Side-chain chemistry of a nanobody against a thioredoxin domain-containing protein

A surface crowded with carboxylates is awkward to cover, because each one that loses its water needs a new polar partner. The site considered here, on a thioredoxin domain-containing protein from Sphaeropleales, added a complication: an arginine lay among its acidic residues. All structures and all shifts in binding described below were computed, and none was checked by experiment.

Target sequence: MSAPLRCAHVTVPYTELEAGIEKLDRLPPPRYVVFTADPDPATGLPWCPDCVRALPAVRRTMEAQGAALLEVGVGQRADWKGNAAHPCRTDPRFNVGGVPTLVHWKGGEEAGEKLGAELENAASPEEAVAVVAKFILDTSGK

Starting nanobody sequence: QVQLVESGGGLVQAEGSLRLSCLVSGDVPNIHVMGWYRQAPGKQREFVARIRSTGGIFYADSVRGRFTISKDNSKKTLYLQMGSLQPEDTAVYYCRLIANKIYWGQGTQVTVSS

Co-folded model of the target and the binder:
Amino acid sequence: MSAPLRCAHVTVPYTELEAGIEKLDRLPPPRYVVFTADPDPATGLPWCPDCVRALPAVRRTMEAQGAALLEVGVGQRADWKGNAAHPCRTDPRFNVGGVPTLVHWKGGEEAGEKLGAELENAASPEEAVAVVAKFILDTSGK
Amino acid sequence: QVQLVESGGGLVQAEGSLRLSCLVSGDVPNIHVMGWYRQAPGKQREFVARIRSTGGIFYADSVRGRFTISKDNSKKTLYLQMGSLQPEDTAVYYCRLIANKIYWGQGTQVTVSS
């Protein structure tokens, strides 16, 4: 039996977060939001090395487990670093401190658990997948 | 500094109408969502309606078609037009705003008599 949710993935810039949440809320649970660095125009890869390592694992694991995913780009490094007023940092639903950050989205404007440090510190793609899979297992019934 | 002040509640007969207002006082950066919740005696607070910064509106099934949420940015006011009221709509209605913090109003009592 294959996962039915191949189109359950939304990507928005942080300036369109609310539009992204509207789309995410229409998808079946479990639902997650990942905050990530935007692609560097010179390389096409996220400017944050932790995001380069982790984001493919997040995407694959969400697809494999049929979880809905909203990716939110926090902007370029200059938009993010040292900017305490960044909307993603100040939003009480998320209080994003770093990228990547994966958040369980319970719906009804309610976020659950966050996964940050373990995802940032995963040493390999396989370790990142394992960390994300465990997070989904631990949160999906909530 | 920031306060949400609800008004417009009161006693109304079944099938009647009320309009609730929620005035936002103070400076609030990055408003994401404004909404209404209600709590009947002995029950948990429940969602009624919300409007996002996108203009997107969503209603609880129990009020869809009877209630209308709207906002007036120039007056910094959120509204809830409540029509076809029933005794089951009796509750304290709360305004909520999500911005740099989650803000709640003090609530306004709506009582619907049969």

At the start, the nanobody's R50, R52 and T54, in CDR2, faced a target helix bearing E18, E22 and D25, and both arginines also reached the target's E109. H32, in CDR1, lay against target E18, D91 and R93, while I98 and I102, in CDR3, covered target P92. Each design below made one change to the template, meaning the best design up to that point.

Changing K to Y at position 101, in CDR3, was predicted to impair binding. Lysine and tyrosine each only grazed the target's P92, so the contacts did not explain the result. Losing a positive charge near an acidic surface may have mattered.

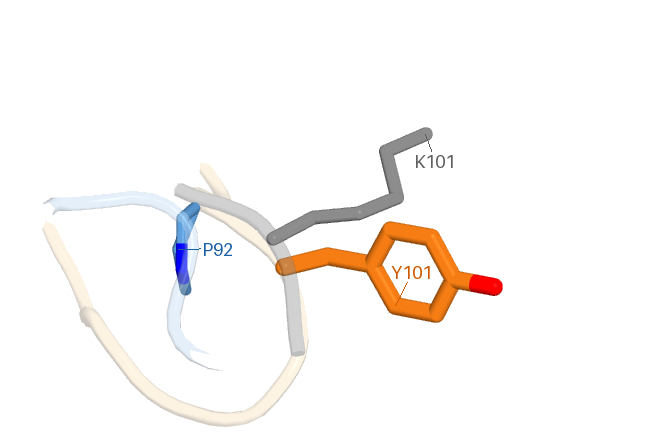
K to Y at position 101 beside target P92, with the old side chain in gray, the new one in orange and the target in blue. Only one of the repeated predictions is pictured each time, with dashes for its possible hydrogen bonds; the text goes by what most predictions agree on, which may be fewer bonds.

The design with H to Y at position 32 ranked lower than the template. Histidine had hydrogen-bonded to the target's E18 and D91. Tyrosine still rested against both, and against target R93, but made neither bond, suggesting that an aromatic ring could not make up for the missing polar interactions.

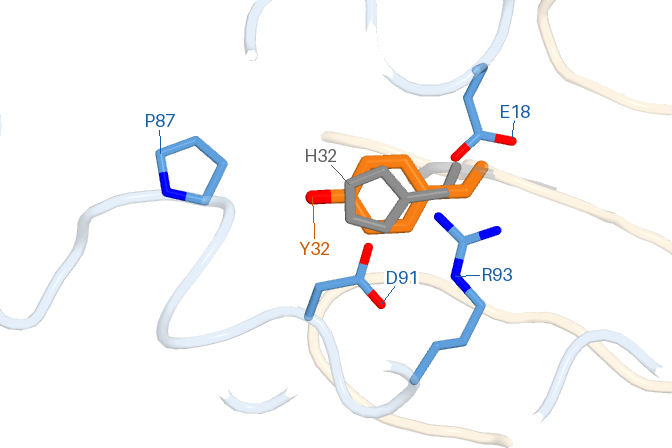
H to Y at position 32, with target E18, P87, D91 and R93.

With N to L at position 100, in CDR3, predicted binding was weaker. Both side chains merely brushed the target's T90 and P92. Elsewhere, the nanobody gained hydrogen bonds to the backbone of target G108 and a salt bridge to target E22, but its H32 lost the bond to D91 and its I98 came away from P92. Those losses may have outweighed the gains.

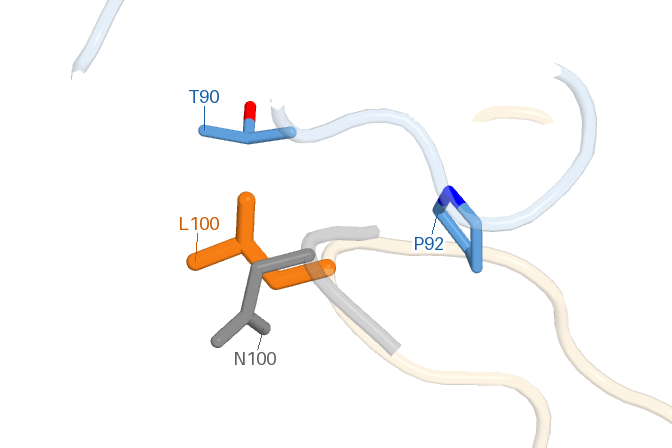
N to L at position 100, with target T90 and P92.

A change of M to V at position 34, in CDR1, left the ranking essentially unchanged. Neither residue made lasting contact with the target, which fitted the neutral result. The template kept its methionine.

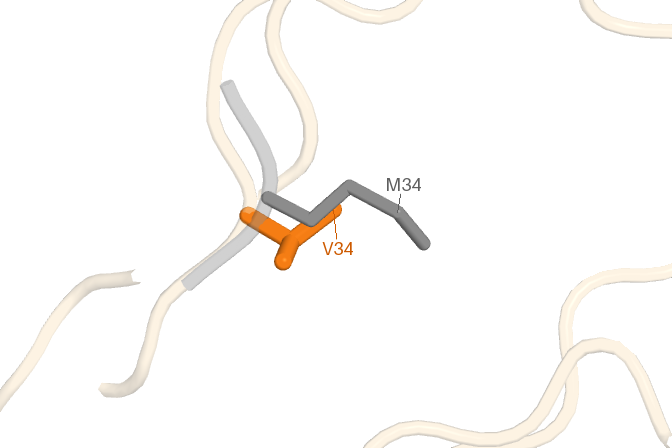
M to V at position 34, with no target residue near enough to be drawn.

H to N at position 32 gave a design far inferior by the score. Asparagine touched only the target's E18, giving up both of histidine's hydrogen bonds and its contact with D91 and R93. Although polar, it was probably too short to span this part of the site.

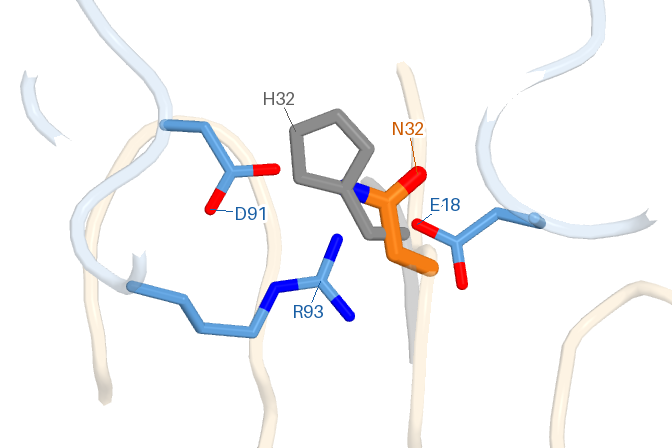
H to N at position 32, with target E18, D91 and R93.

After a change of T to I at position 54, the nanobody was less likely to bind, by the model. Isoleucine lay against the target's E18, A19 and E22 as threonine had, but had no hydroxyl to donate a hydrogen bond to E22. The nanobody's R52 also stopped packing against E22. That glutamate seemed to prefer a polar neighbor.

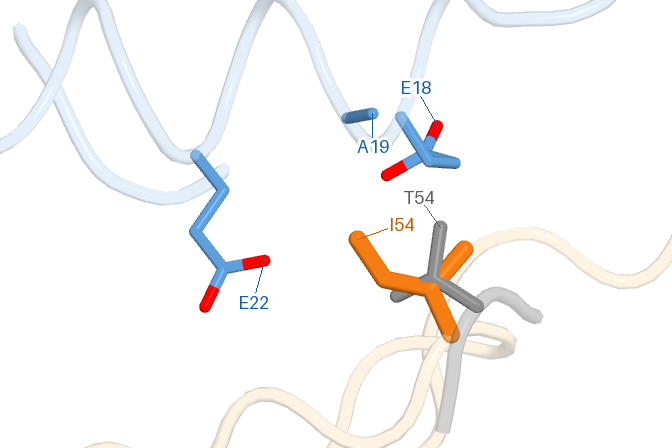
T to I at position 54, with target E18, A19 and E22.

Changing V to H at position 33, in CDR1, was predicted to impair binding severely. Valine had sat just within reach of the target's E18, R93 and E109, whereas the variant could not be placed reliably on the target. A ring may have been too bulky for that space.

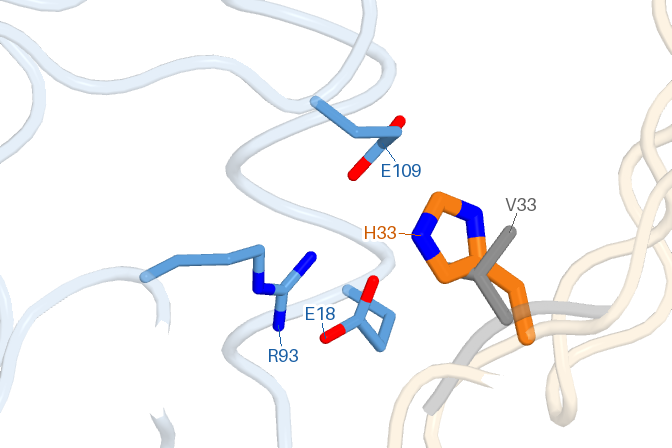
V to H at position 33, laid onto the template's pose, with target E18, R93 and E109.

The design with S to G at position 53, in CDR2, ranked far lower. Serine had only skimmed the target's E18, and glycine made no consistent contact. So small a loss hardly explained the drop, though glycine may have loosened the loop carrying the nanobody's R52 and T54.

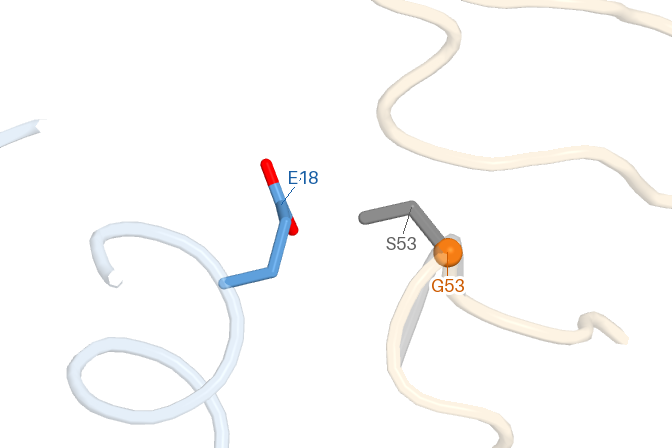
S to G at position 53, with target E18.

Predicted binding was much weaker with R to F at position 52. Arginine had formed salt bridges with the target's E18, D25 and E109 while lying along I21 and E22. With phenylalanine, no dependable complex emerged, presumably because a nonpolar ring could not satisfy the clustered carboxylates.

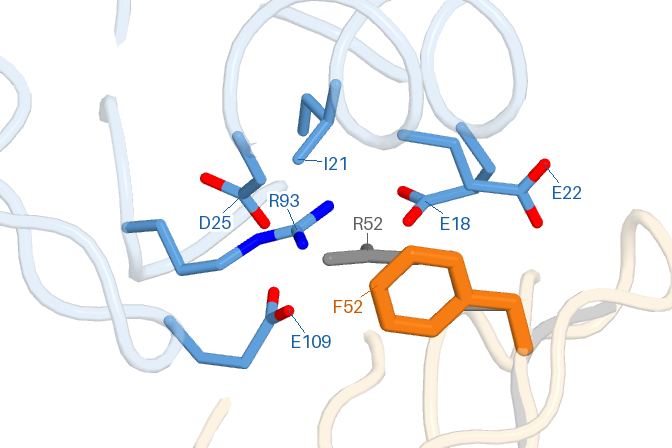
R to F at position 52, laid onto the template's pose, with target E18, I21, E22, D25, R93 and E109.

V to Y at position 33 made the nanobody much less likely to bind, by the model. Valine's light contacts with the target's E18, R93 and E109 gave way to an uncertain placement of the whole binder. Together with the histidine result, this suggested that there was little room here.

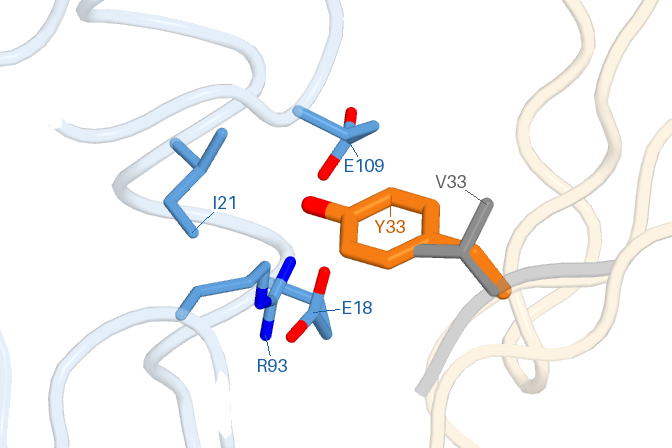
V to Y at position 33, laid onto the template's pose, with target E18, I21, R93 and E109.

With N to L at position 30, in CDR1, the design was far inferior by the score. Asparagine had made only glancing contact with the target's A85, P87 and T90, yet the leucine variant had no trustworthy binding arrangement. The contacts offered no clear reason.

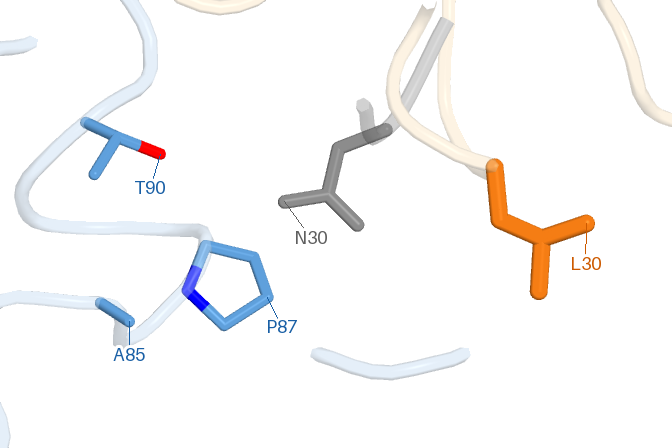
N to L at position 30, laid onto the template's pose, with target A85, P87 and T90.

Changing I to E at position 98 made predicted binding much weaker. Isoleucine had nestled against the target's P92, R93 and E109, and the variant could not be positioned with confidence. Glutamate probably sacrificed nonpolar packing while bringing a negative charge close to target E109 and D91.

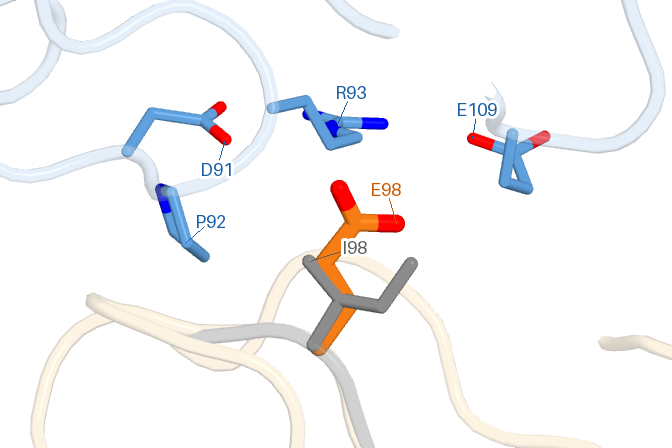
I to E at position 98, laid onto the template's pose, with target D91, P92, R93 and E109.

H to E at position 32 ranked far below the template. Where histidine had bonded to the target's E18 and D91, glutamate would have set another carboxylate between them. Repulsion was a plausible reason why no reliable complex was predicted.

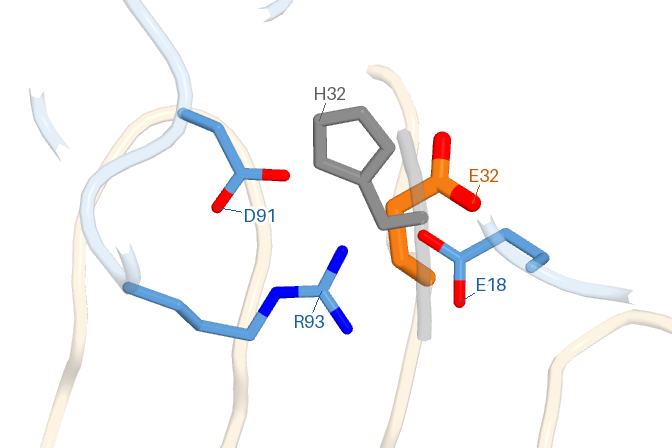
H to E at position 32, with target E18, D91 and R93.

Changing H to K at position 32 was predicted to improve binding. Lysine stayed against the target's E18 and replaced histidine's hydrogen bonds with a salt bridge to D91, despite lying near the positive R93. Set beside tyrosine, asparagine and glutamate, it suggested that a long, positive side chain suited this spot.

The surrounding contacts shifted too. The nanobody's framework residues Y37 and F47 engaged target G108, and its R50 gained a salt bridge to E22 while ceasing to pack against E109. Its T54 lost the hydrogen bond to E22, and its I98 moved off P92. This design became the template.

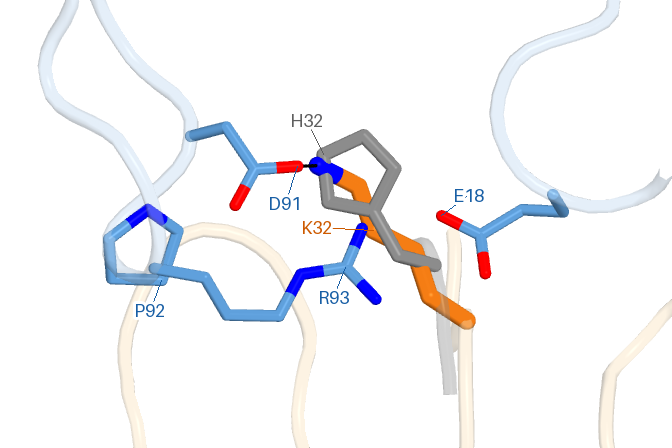
H to K at position 32, with target E18, D91, P92 and R93.

The design with R to N at position 50 ranked higher than the K32 template. Arginine had formed salt bridges with the target's E22, D25 and E109, but had also come close to the target's R26. Asparagine made a hydrogen bond to E109 instead. The nanobody's T54 recovered its bond to E22, while its R52 gave up a salt bridge to E22 and some packing against E18.

Relief of repulsion from target R26, or of crowding between the two nanobody arginines, may have repaid the lost salt bridges. The template now carried both K32 and N50.

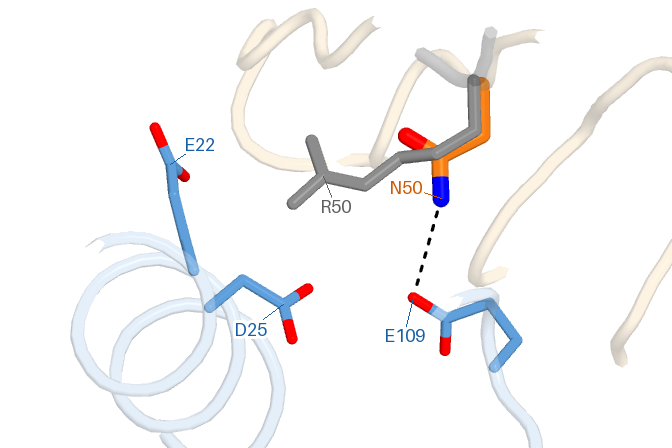
R to N at position 50, with target E22, D25 and E109.

With G to H at position 56, in CDR2, the nanobody was far less likely to bind, by the model. Glycine had scarcely reached the target's E22, whereas histidine pressed against D25. Meanwhile, the nanobody's N50 lost its bond to E109, and its Y37 and R52 lost packing against G108 and E22, respectively. The added bulk seemed to disturb the fit elsewhere.

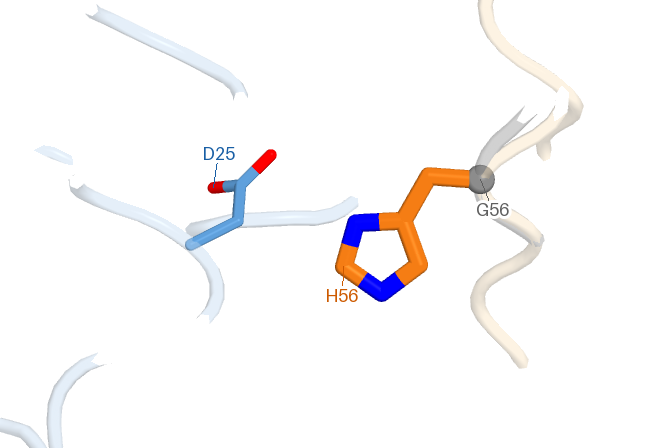
G to H at position 56, with the template laid onto the new pose beside target D25.

R to L at position 52 was predicted to impair binding greatly. The nanobody adopted a different pose, with leucine against the target's A84 and A85 in place of arginine's salt bridges to E18, D25 and E109. As with phenylalanine, a nonpolar residue apparently could not hold the binder on the acidic cluster.

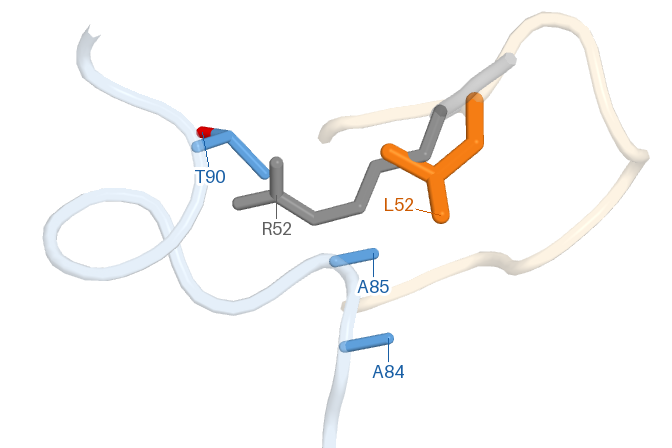
R to L at position 52, with the template laid onto the new pose beside target A84, A85 and T90.

The best design overall combined H to K at position 32 with R to N at position 50. It ranked higher than the starting nanobody, and its interface was predicted with confidence.

Final nanobody sequence: QVQLVESGGGLVQAEGSLRLSCLVSGDVPNIKVMGWYRQAPGKQREFVANIRSTGGIFYADSVRGRFTISKDNSKKTLYLQMGSLQPEDTAVYYCRLIANKIYWGQGTQVTVSS

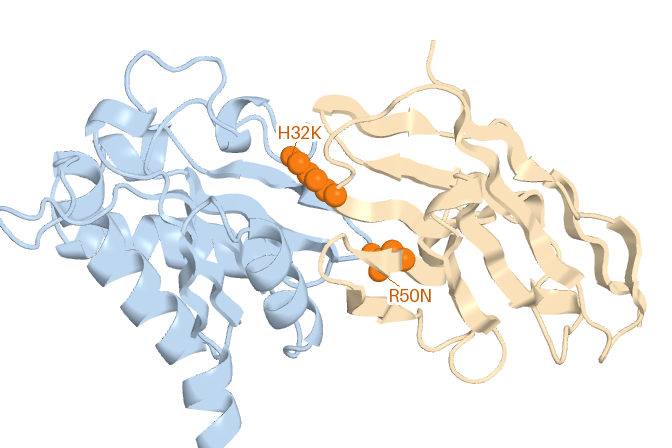
The final complex, with the target in pale blue, the nanobody in pale orange and the changed side chains, K32 and N50, as orange spheres.

For this target, the predictions favored well-placed positive charge: binder R52 among target E18, D25 and E109, and binder K32 against target D91. Beside these, they favored neutral hydrogen-bond donors, with N50 serving target E109 and T54 serving target E22. The binder's I98 and I102 supplied nonpolar packing around target P92 and R93, while its Y37, F47 and R96 met the target's G108 and E109 loop, though of these five only I98 was varied.

The predictions disfavored acidic residues at binder positions 32 and 98, nonpolar replacements at 52 and 54, and rings in place of the small residues at 33 and 56. They also favored keeping N30, S53, N100 and K101 over the replacements tried, even though these residues hardly touched the target.